# Shaping a minibinder against the RelE toxin

The site considered here, on the addiction module toxin RelE from Streptococcus, mixes hydrocarbon side chains with charged groups and the polar backbone of loops and a strand. A binder must displace water from this surface and make up for any hydrogen bonds lost along with it. Which side chains let a helical minibinder of 64 residues strike that balance?

Target sequence: MNDTVYETVFQSNVMTKLDEIYDYIARELSAPITAKKKIKEIRDNISILKMFPEAGFDADEKFGKVIDSNNKTRGITLKRDYIVLYFIDDNQRRVVVTNLFSTKSDYMKLFK

Starting binder: SPARRALRRLYKDAPEEDFQDMLQVIKAFGLPMEAVVKAFQRGGKPFQEMLLAFVRKEMAAVRQ

Predicted structure:
Amino acid sequence: MNDTVYETVFQSNVMTKLDEIYDYIARELSAPITAKKKIKEIRDNISILKMFPEAGFDADEKFGKVIDSNNKTRGITLKRDYIVLYFIDDNQRRVVVTNLFSTKSDYMKLFK
Amino acid sequence: SPARRALRRLYKDAPEEDFQDMLQVIKAFGLPMEAVVKAFQRGGKPFQEMLLAFVRKEMAAVRQ
């Protein structure tokens, strides 16, 4: 039944980023209910990769450098708010999410 | 567009409103239409049912 659907796996830095997003909204903006809803929205949006693992853009081309010499890095945009980077692990039938960053951040610094 | 027409044929049993909602989601996530067509061809009915459920969930959130 699920042979054609991939699982998603978040690397630890992505989990840390989700915690940071939650803390910013919940604590600095004093909106814990909004924070919980936002995190659920982000996780739900990332689940689109289970259905379209190959549809992401070529991240090396978009950002002008080789991000990971061992894996082809792909990316998607989540409703213009965030960029998610990932690679496909065909052997284990999973999408490995490697980065999550805001489209408004200075994310090019992450690729030095 | 040829890819849009191909997708409509593959998703022909869906009501027009559901198809338009799917196009809106595809655009919002920046998914290339050719990749979506390939996924429909590869995945069949189970894939289409999962995508429809995802699209309905996304559109319900937008309409609130």

All structures and binding changes below are computed from modelled interfaces, not measured. Each variant is built on, and compared with, the best design so far, called the working design. Swaps are always in the binder, and target residues are marked as such.

## Helices 2 and 4 of the binder

Binder F54, in helix 4, rests on target I48 and M51. What effect does F54L have on affinity?

Predicted affinity decreases, and the variant has no reliable bound arrangement. Leucine is still hydrophobic, but probably covers these two side chains less well than a broad ring.

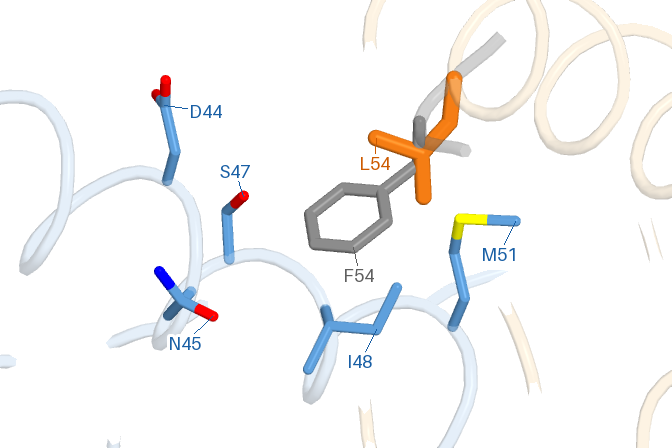
F54L, with the old side chain in gray, the new one in orange, and target residues, including I48 and M51, in blue. Dashes in these pictures mark polar contacts in a single prediction; the text goes by what most predictions agree on, which may be fewer bonds.

Binder F29, in helix 2, nestles among target N45, I48, L78 and K79. In what direction, if any, does F29L move binding?

Sharply downward, in the prediction. The binder cannot be placed with confidence, and leucine may be too small to span the gap between the target's helix and strand.

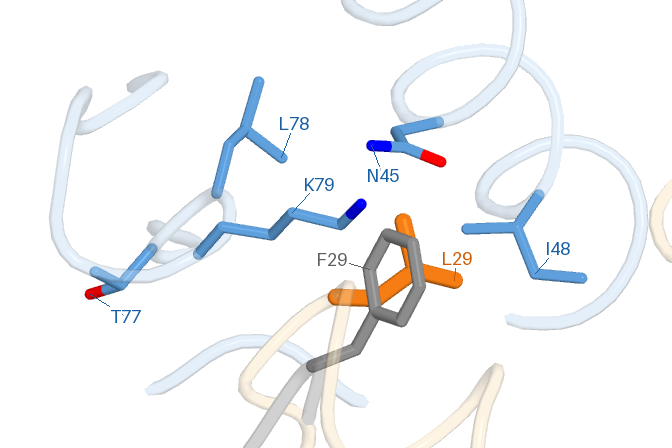
F29L among target N45, I48, T77, L78 and K79.

Binder F47, in helix 4, lies against target M51 and F52. How would you characterise the effect of F47Y?

Very unfavourable: modelled binding suffers badly, and the docking becomes uncertain. Tyrosine adds only a hydroxyl, which suggests that this nonpolar spot lacks either room or a hydrogen-bond partner for it.

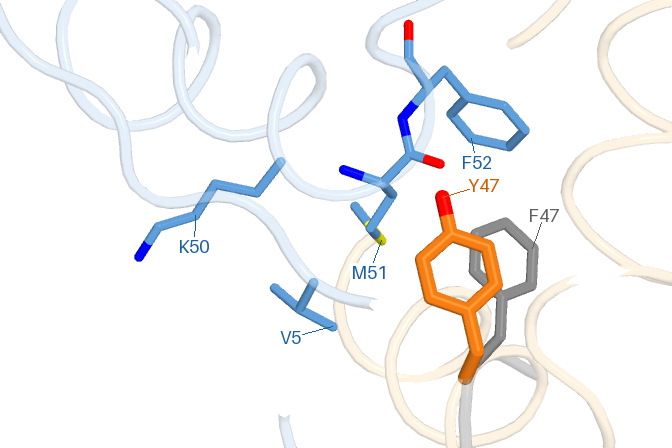
F47Y, overlaid on the earlier design's pose, beside target V5, K50, M51 and F52.

Binder K57, in helix 4, forms a salt bridge with target D44, though it also lies near the like charge of target K40. If K57D is introduced, is binding predicted to drop?

Yes, it is predicted to drop. No dependable structure results, but trading the salt bridge for two neighbouring negative charges plausibly outweighs any attraction to target K40.

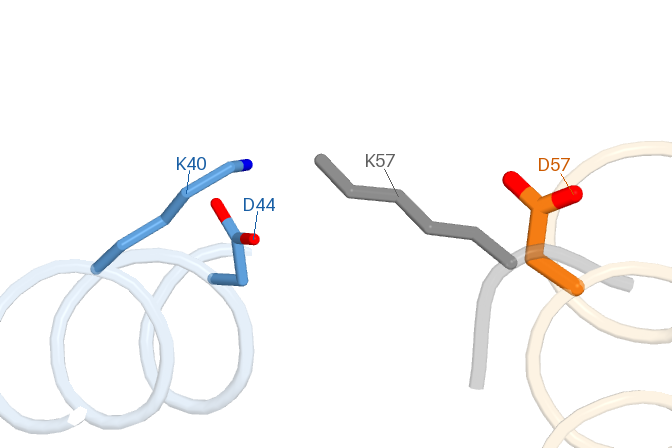
K57D with target K40 and D44.

Binder A28, in helix 2, only grazes target T77 and K79. Is the A28D variant predicted to be the better binder?

No, it is predicted to be comparable, and alanine stays. D28 leans on target K79 and makes a backbone-to-backbone hydrogen bond with it, but no salt bridge appears, so the charge seems to add little.

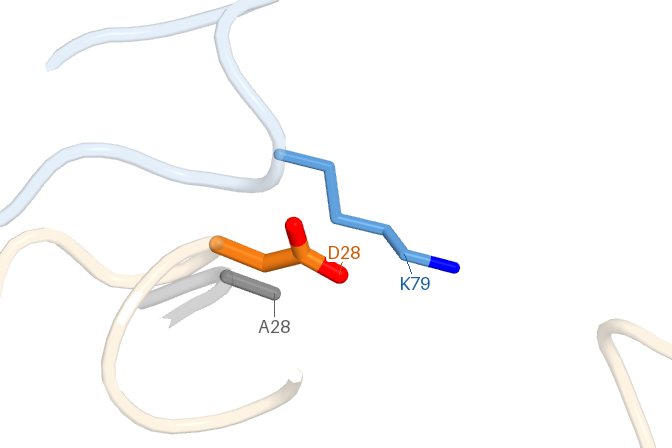
A28D beside target K79.

F54P replaces the helix 4 ring that covers target I48 and M51. What happens to affinity?

Computed affinity decreases steeply, and no convincing complex emerges. Proline removes the aromatic surface and lacks the amide hydrogen that a helix relies on, so it may also distort helix 4.

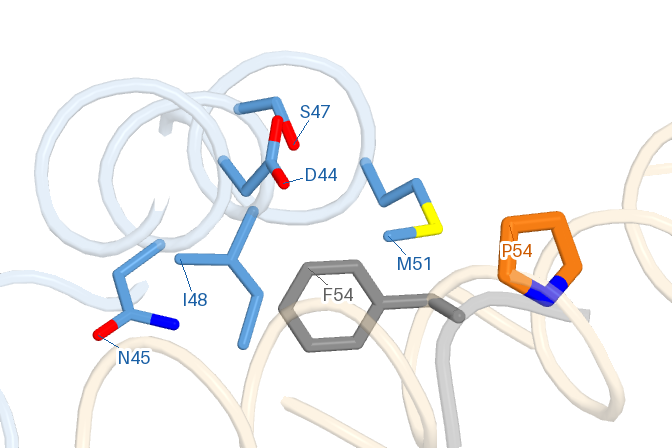
F54P, overlaid on the earlier design's pose, near target I48 and M51.

F29T puts threonine where the binder's ring meets target N45, I48, L78 and K79. Which way, if at all, does binding move?

Predicted binding moves far downward, leaving the binder's position unresolved. Threonine is short, partly polar and branched close to the backbone, probably a poor match for both the space and the helix.

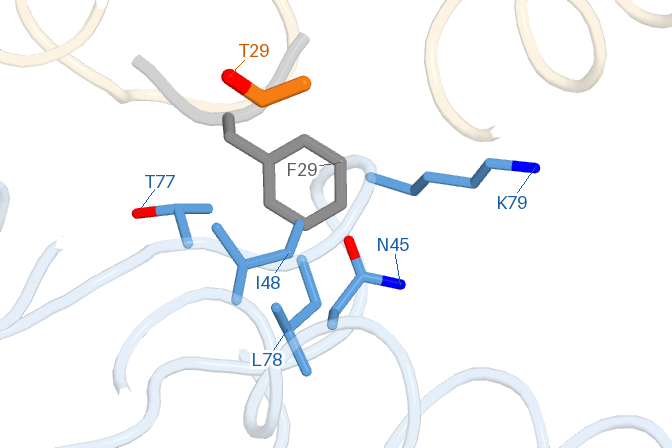
F29T with target N45, I48, T77, L78 and K79.

## Around target I48, M51 and F52

The working design is still the starting sequence, whose L51, in helix 4, touches target M51 and F52. How is the effect of L51F best described?

Favourable: predicted binding improves, and L51F joins the working design. Binder F51 meets the same two residues, so the gain probably reflects a fuller fit. Aromatic rings sit well against both methionine sulfur and other rings.

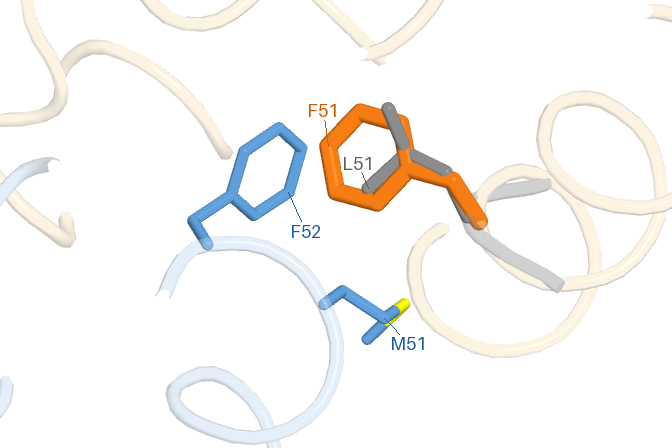
L51F against target M51 and F52.

Suppose F54D places aspartate where the binder contacts target I48 and M51. Is binding expected to fall?

Yes, it is expected to fall a long way. There is no trustworthy pose to inspect, but burying a carboxylate against nonpolar groups is costly, and nearby target D44 may repel it.

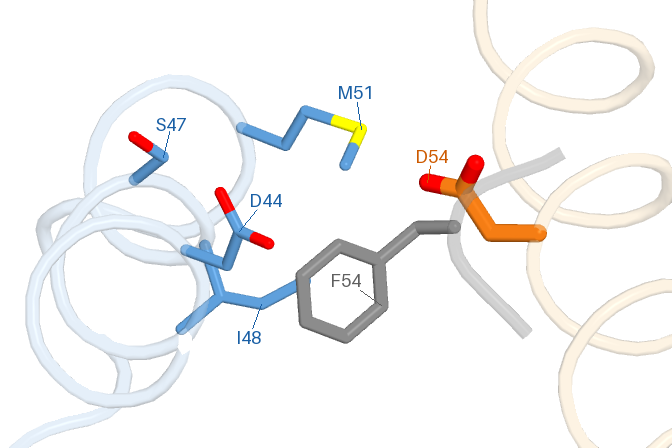
F54D near target D44, S47, I48 and M51.

Binder F51 now lies on target M51 and F52. Does F51I make a better binder?

No, it is predicted to make a much worse one, with no settled binding mode. Isoleucine is as large as the original leucine but branches nearer the backbone, so shape probably matters here alongside size.

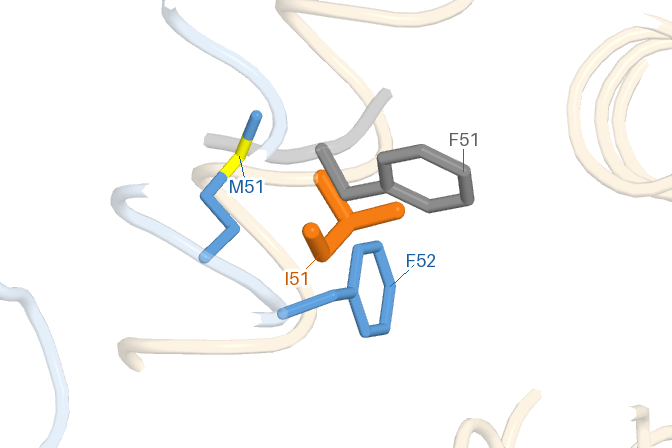
F51I beside target M51 and F52.

Binder L31, in the loop after helix 2, contacts target I48 and F52. What does L31Y do to affinity?

Modelled affinity decreases. Y31 keeps both partners and adds target A55, and binder A35, M50 and F51 gain contacts too. However, binder F29 loses target I48, binder P32 loses target A55, and binder M50 loses target V5. The bulkier ring seems to shift the interface into a poorer fit.

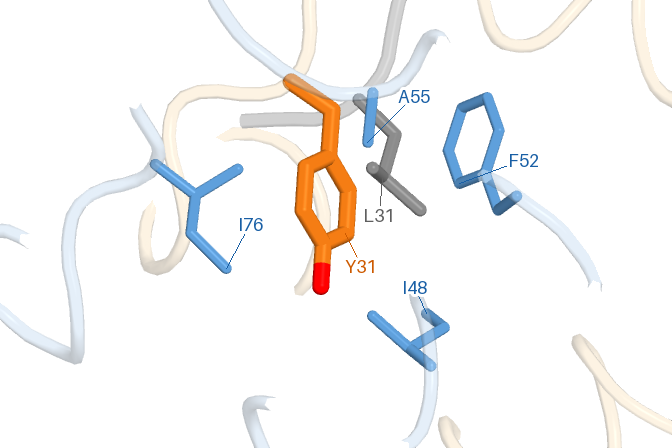
L31Y among target I48, F52, A55 and I76.

Binder F29 sits against target N45, I48, L78 and K79, while binder P46, in helix 4, just brushes target N2. Where, if anywhere, does F29A/P46Y take binding?

Far downward, by prediction, and the complex is too uncertain to interpret. Losing the F29 ring would fit the earlier variants, but its effect cannot be separated from that of P46Y.

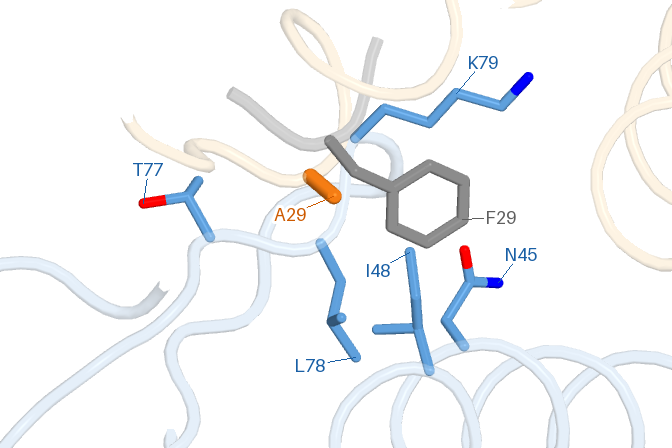
F29A with target N45, I48, T77, L78 and K79.

Binder F47 still touches target M51 and F52. How would you judge the effect of F47L?

Favourable: computed binding improves, and the swap is kept alongside L51F. L47 touches only target M51, while binder F40, in helix 3, now reaches target F52. A smaller nonpolar residue may let its neighbours settle closer, which also fits the poor result with the larger tyrosine.

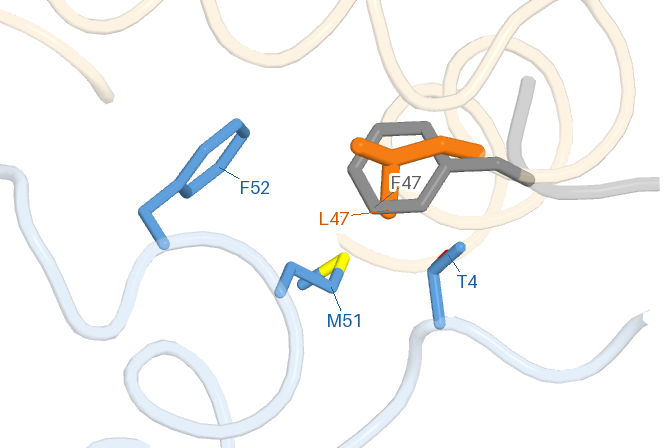
F47L near target T4, M51 and F52.

## The target's strand and nearby loops

In the current working design, A28 touches target K79 and shares a backbone hydrogen bond with it. With A28D introduced here, is binding predicted to drop?

No, it is predicted to stay about level, so alanine remains. D28 still touches target K79, but the hydrogen bond goes, as does binder F29's contact with that lysine, and binder E58 nears the like charge of target E41. These contacts do not explain the unchanged result.

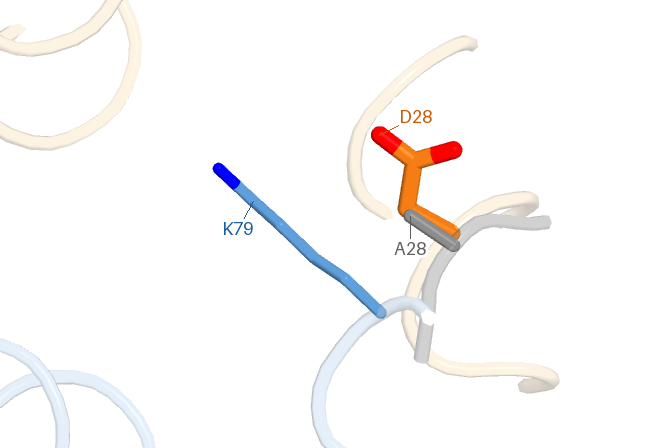
A28D next to target K79.

In helix 4, binder M50 lies across target V5 and M51, and binder V62 scarcely reaches target K79. Is M50Q/V62W expected to bind better?

No, it is expected to bind worse. Q50 keeps target M51 but loses target V5, and W62 settles on target K79 as binder F29 leaves it. Either the polar glutamine or the bulky tryptophan could be responsible.

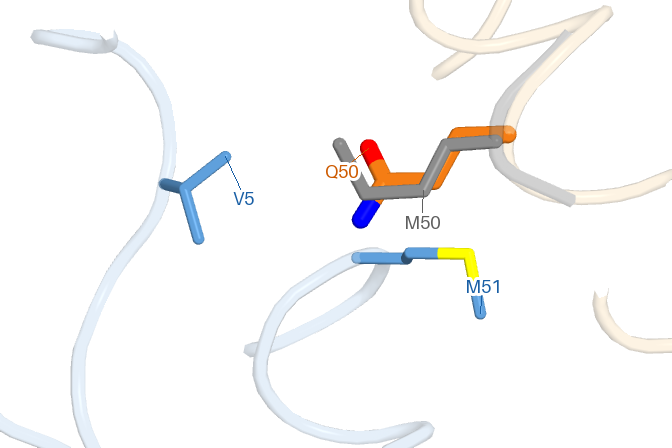
M50Q with target V5 and M51.

F29H offers a different ring to target N45, I48, L78 and K79, the partners of binder F29. How does affinity respond?

Predicted affinity decreases greatly. H29 retains target N45 and I48 but loses target L78 and K79, and binder K57's salt bridge to target D44 disappears. Aromatic character alone seems insufficient, histidine being smaller and more polar than phenylalanine.

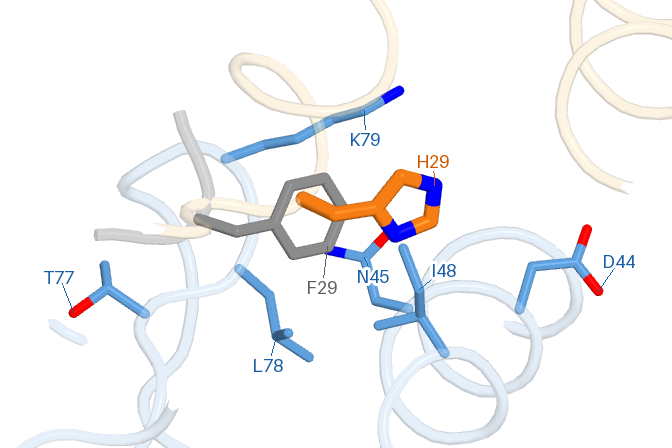
F29H among target D44, N45, I48, L78 and K79.

Binder V25, in helix 2, makes glancing contact with target I48. In which direction, if either, does V25W push binding?

Strongly downward, as modelled. W25 takes over binder F29's contact with target K79, and the backbone of binder residues 28 to 30 gains hydrogen bonds to target T77. Yet binder V36 and A39 both lose target F52, suggesting that tryptophan tilts helix 3 away from the hydrophobic patch.

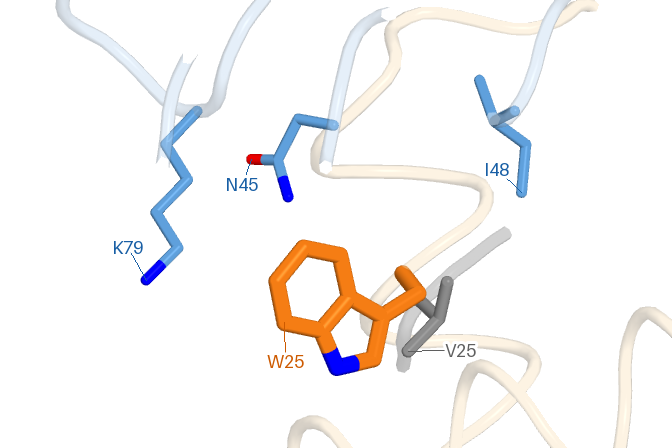
V25W near target N45, I48 and K79.

Binder P32, in the loop before helix 3, hardly touches target A55. What kind of effect does P32N have?

Highly favourable: predicted binding improves greatly, and P32N is carried forward. N32 forms a backbone-to-backbone hydrogen bond with target A55, and the backbone of binder A28, F29 and G30 bonds to target T77. Binder F29 gives up target K79, and binder L31 gives up target F52.

Replacing proline supplies an amide hydrogen and frees the loop, which may matter more than the asparagine side chain does. Similar bonds to target T77 appear with V25W, but here helix 3 keeps its contacts.

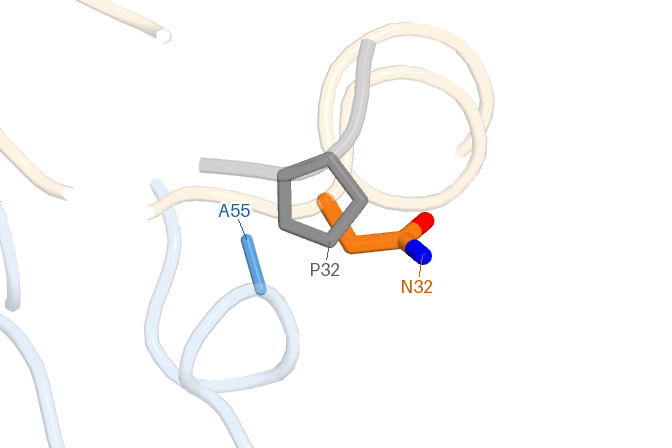
P32N beside target A55.

Binder F40, in helix 3, touches target F52. Binder E58, in helix 4, hydrogen-bonds to target N45 and forms a salt bridge with target K79. Given F40L/E58Y, is binding predicted to drop?

No, it is predicted to rise, and both swaps are kept. L40 still meets target F52, while Y58 lies against target N45 without glutamate's polar links. Binder A28 loses its hold on target K79, and binder G30 its bond to target T77. Better packing may compensate, but the contacts do not clearly explain the gain, and neither swap can be credited alone.

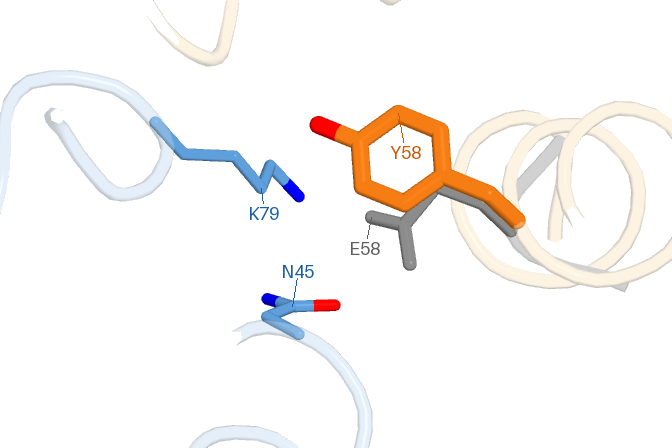
E58Y with target N45 and K79.

## The whole interface

The best design overall carries P32N/F40L/F47L/L51F/E58Y. Its interface is modelled with confidence, and it is predicted to bind far better than the starting binder.

Final binder: SPARRALRRLYKDAPEEDFQDMLQVIKAFGLNMEAVVKALQRGGKPLQEMFLAFVRKYMAAVRQ

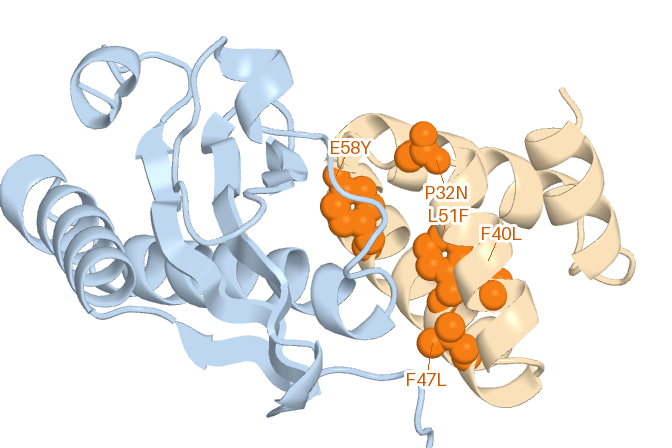
The final complex, with the target in pale blue, the binder in pale orange, and side chains that differ from the start as orange spheres.

The predictions favour a closely fitted nonpolar face over target I48, M51 and F52. Phenylalanine is the preferred residue among those tried at binder positions 29, 51 and 54, with F29 reaching from the target's helix to L78 in its strand. Leucine does best at binder position 47, while binder V36, A39, L40 and M50 complete the cover.

Beside that face, the predictions favour backbone hydrogen bonds to target A55 and T77, with asparagine in place of proline at binder position 32. Binder L40 and Y58 are supported only as a pair. Lysine is preferred to aspartate at binder position 57, although its salt bridge is absent from the final model, and binder position 28 accepts alanine or aspartate about equally.

The swaps to avoid, by these predictions, put smaller or polar residues in place of the three phenylalanines, proline in the middle of helix 4, or bulkier rings at binder positions 25, 31 and 47. Added contacts appear to be a poor trade when they displace the central hydrophobic packing.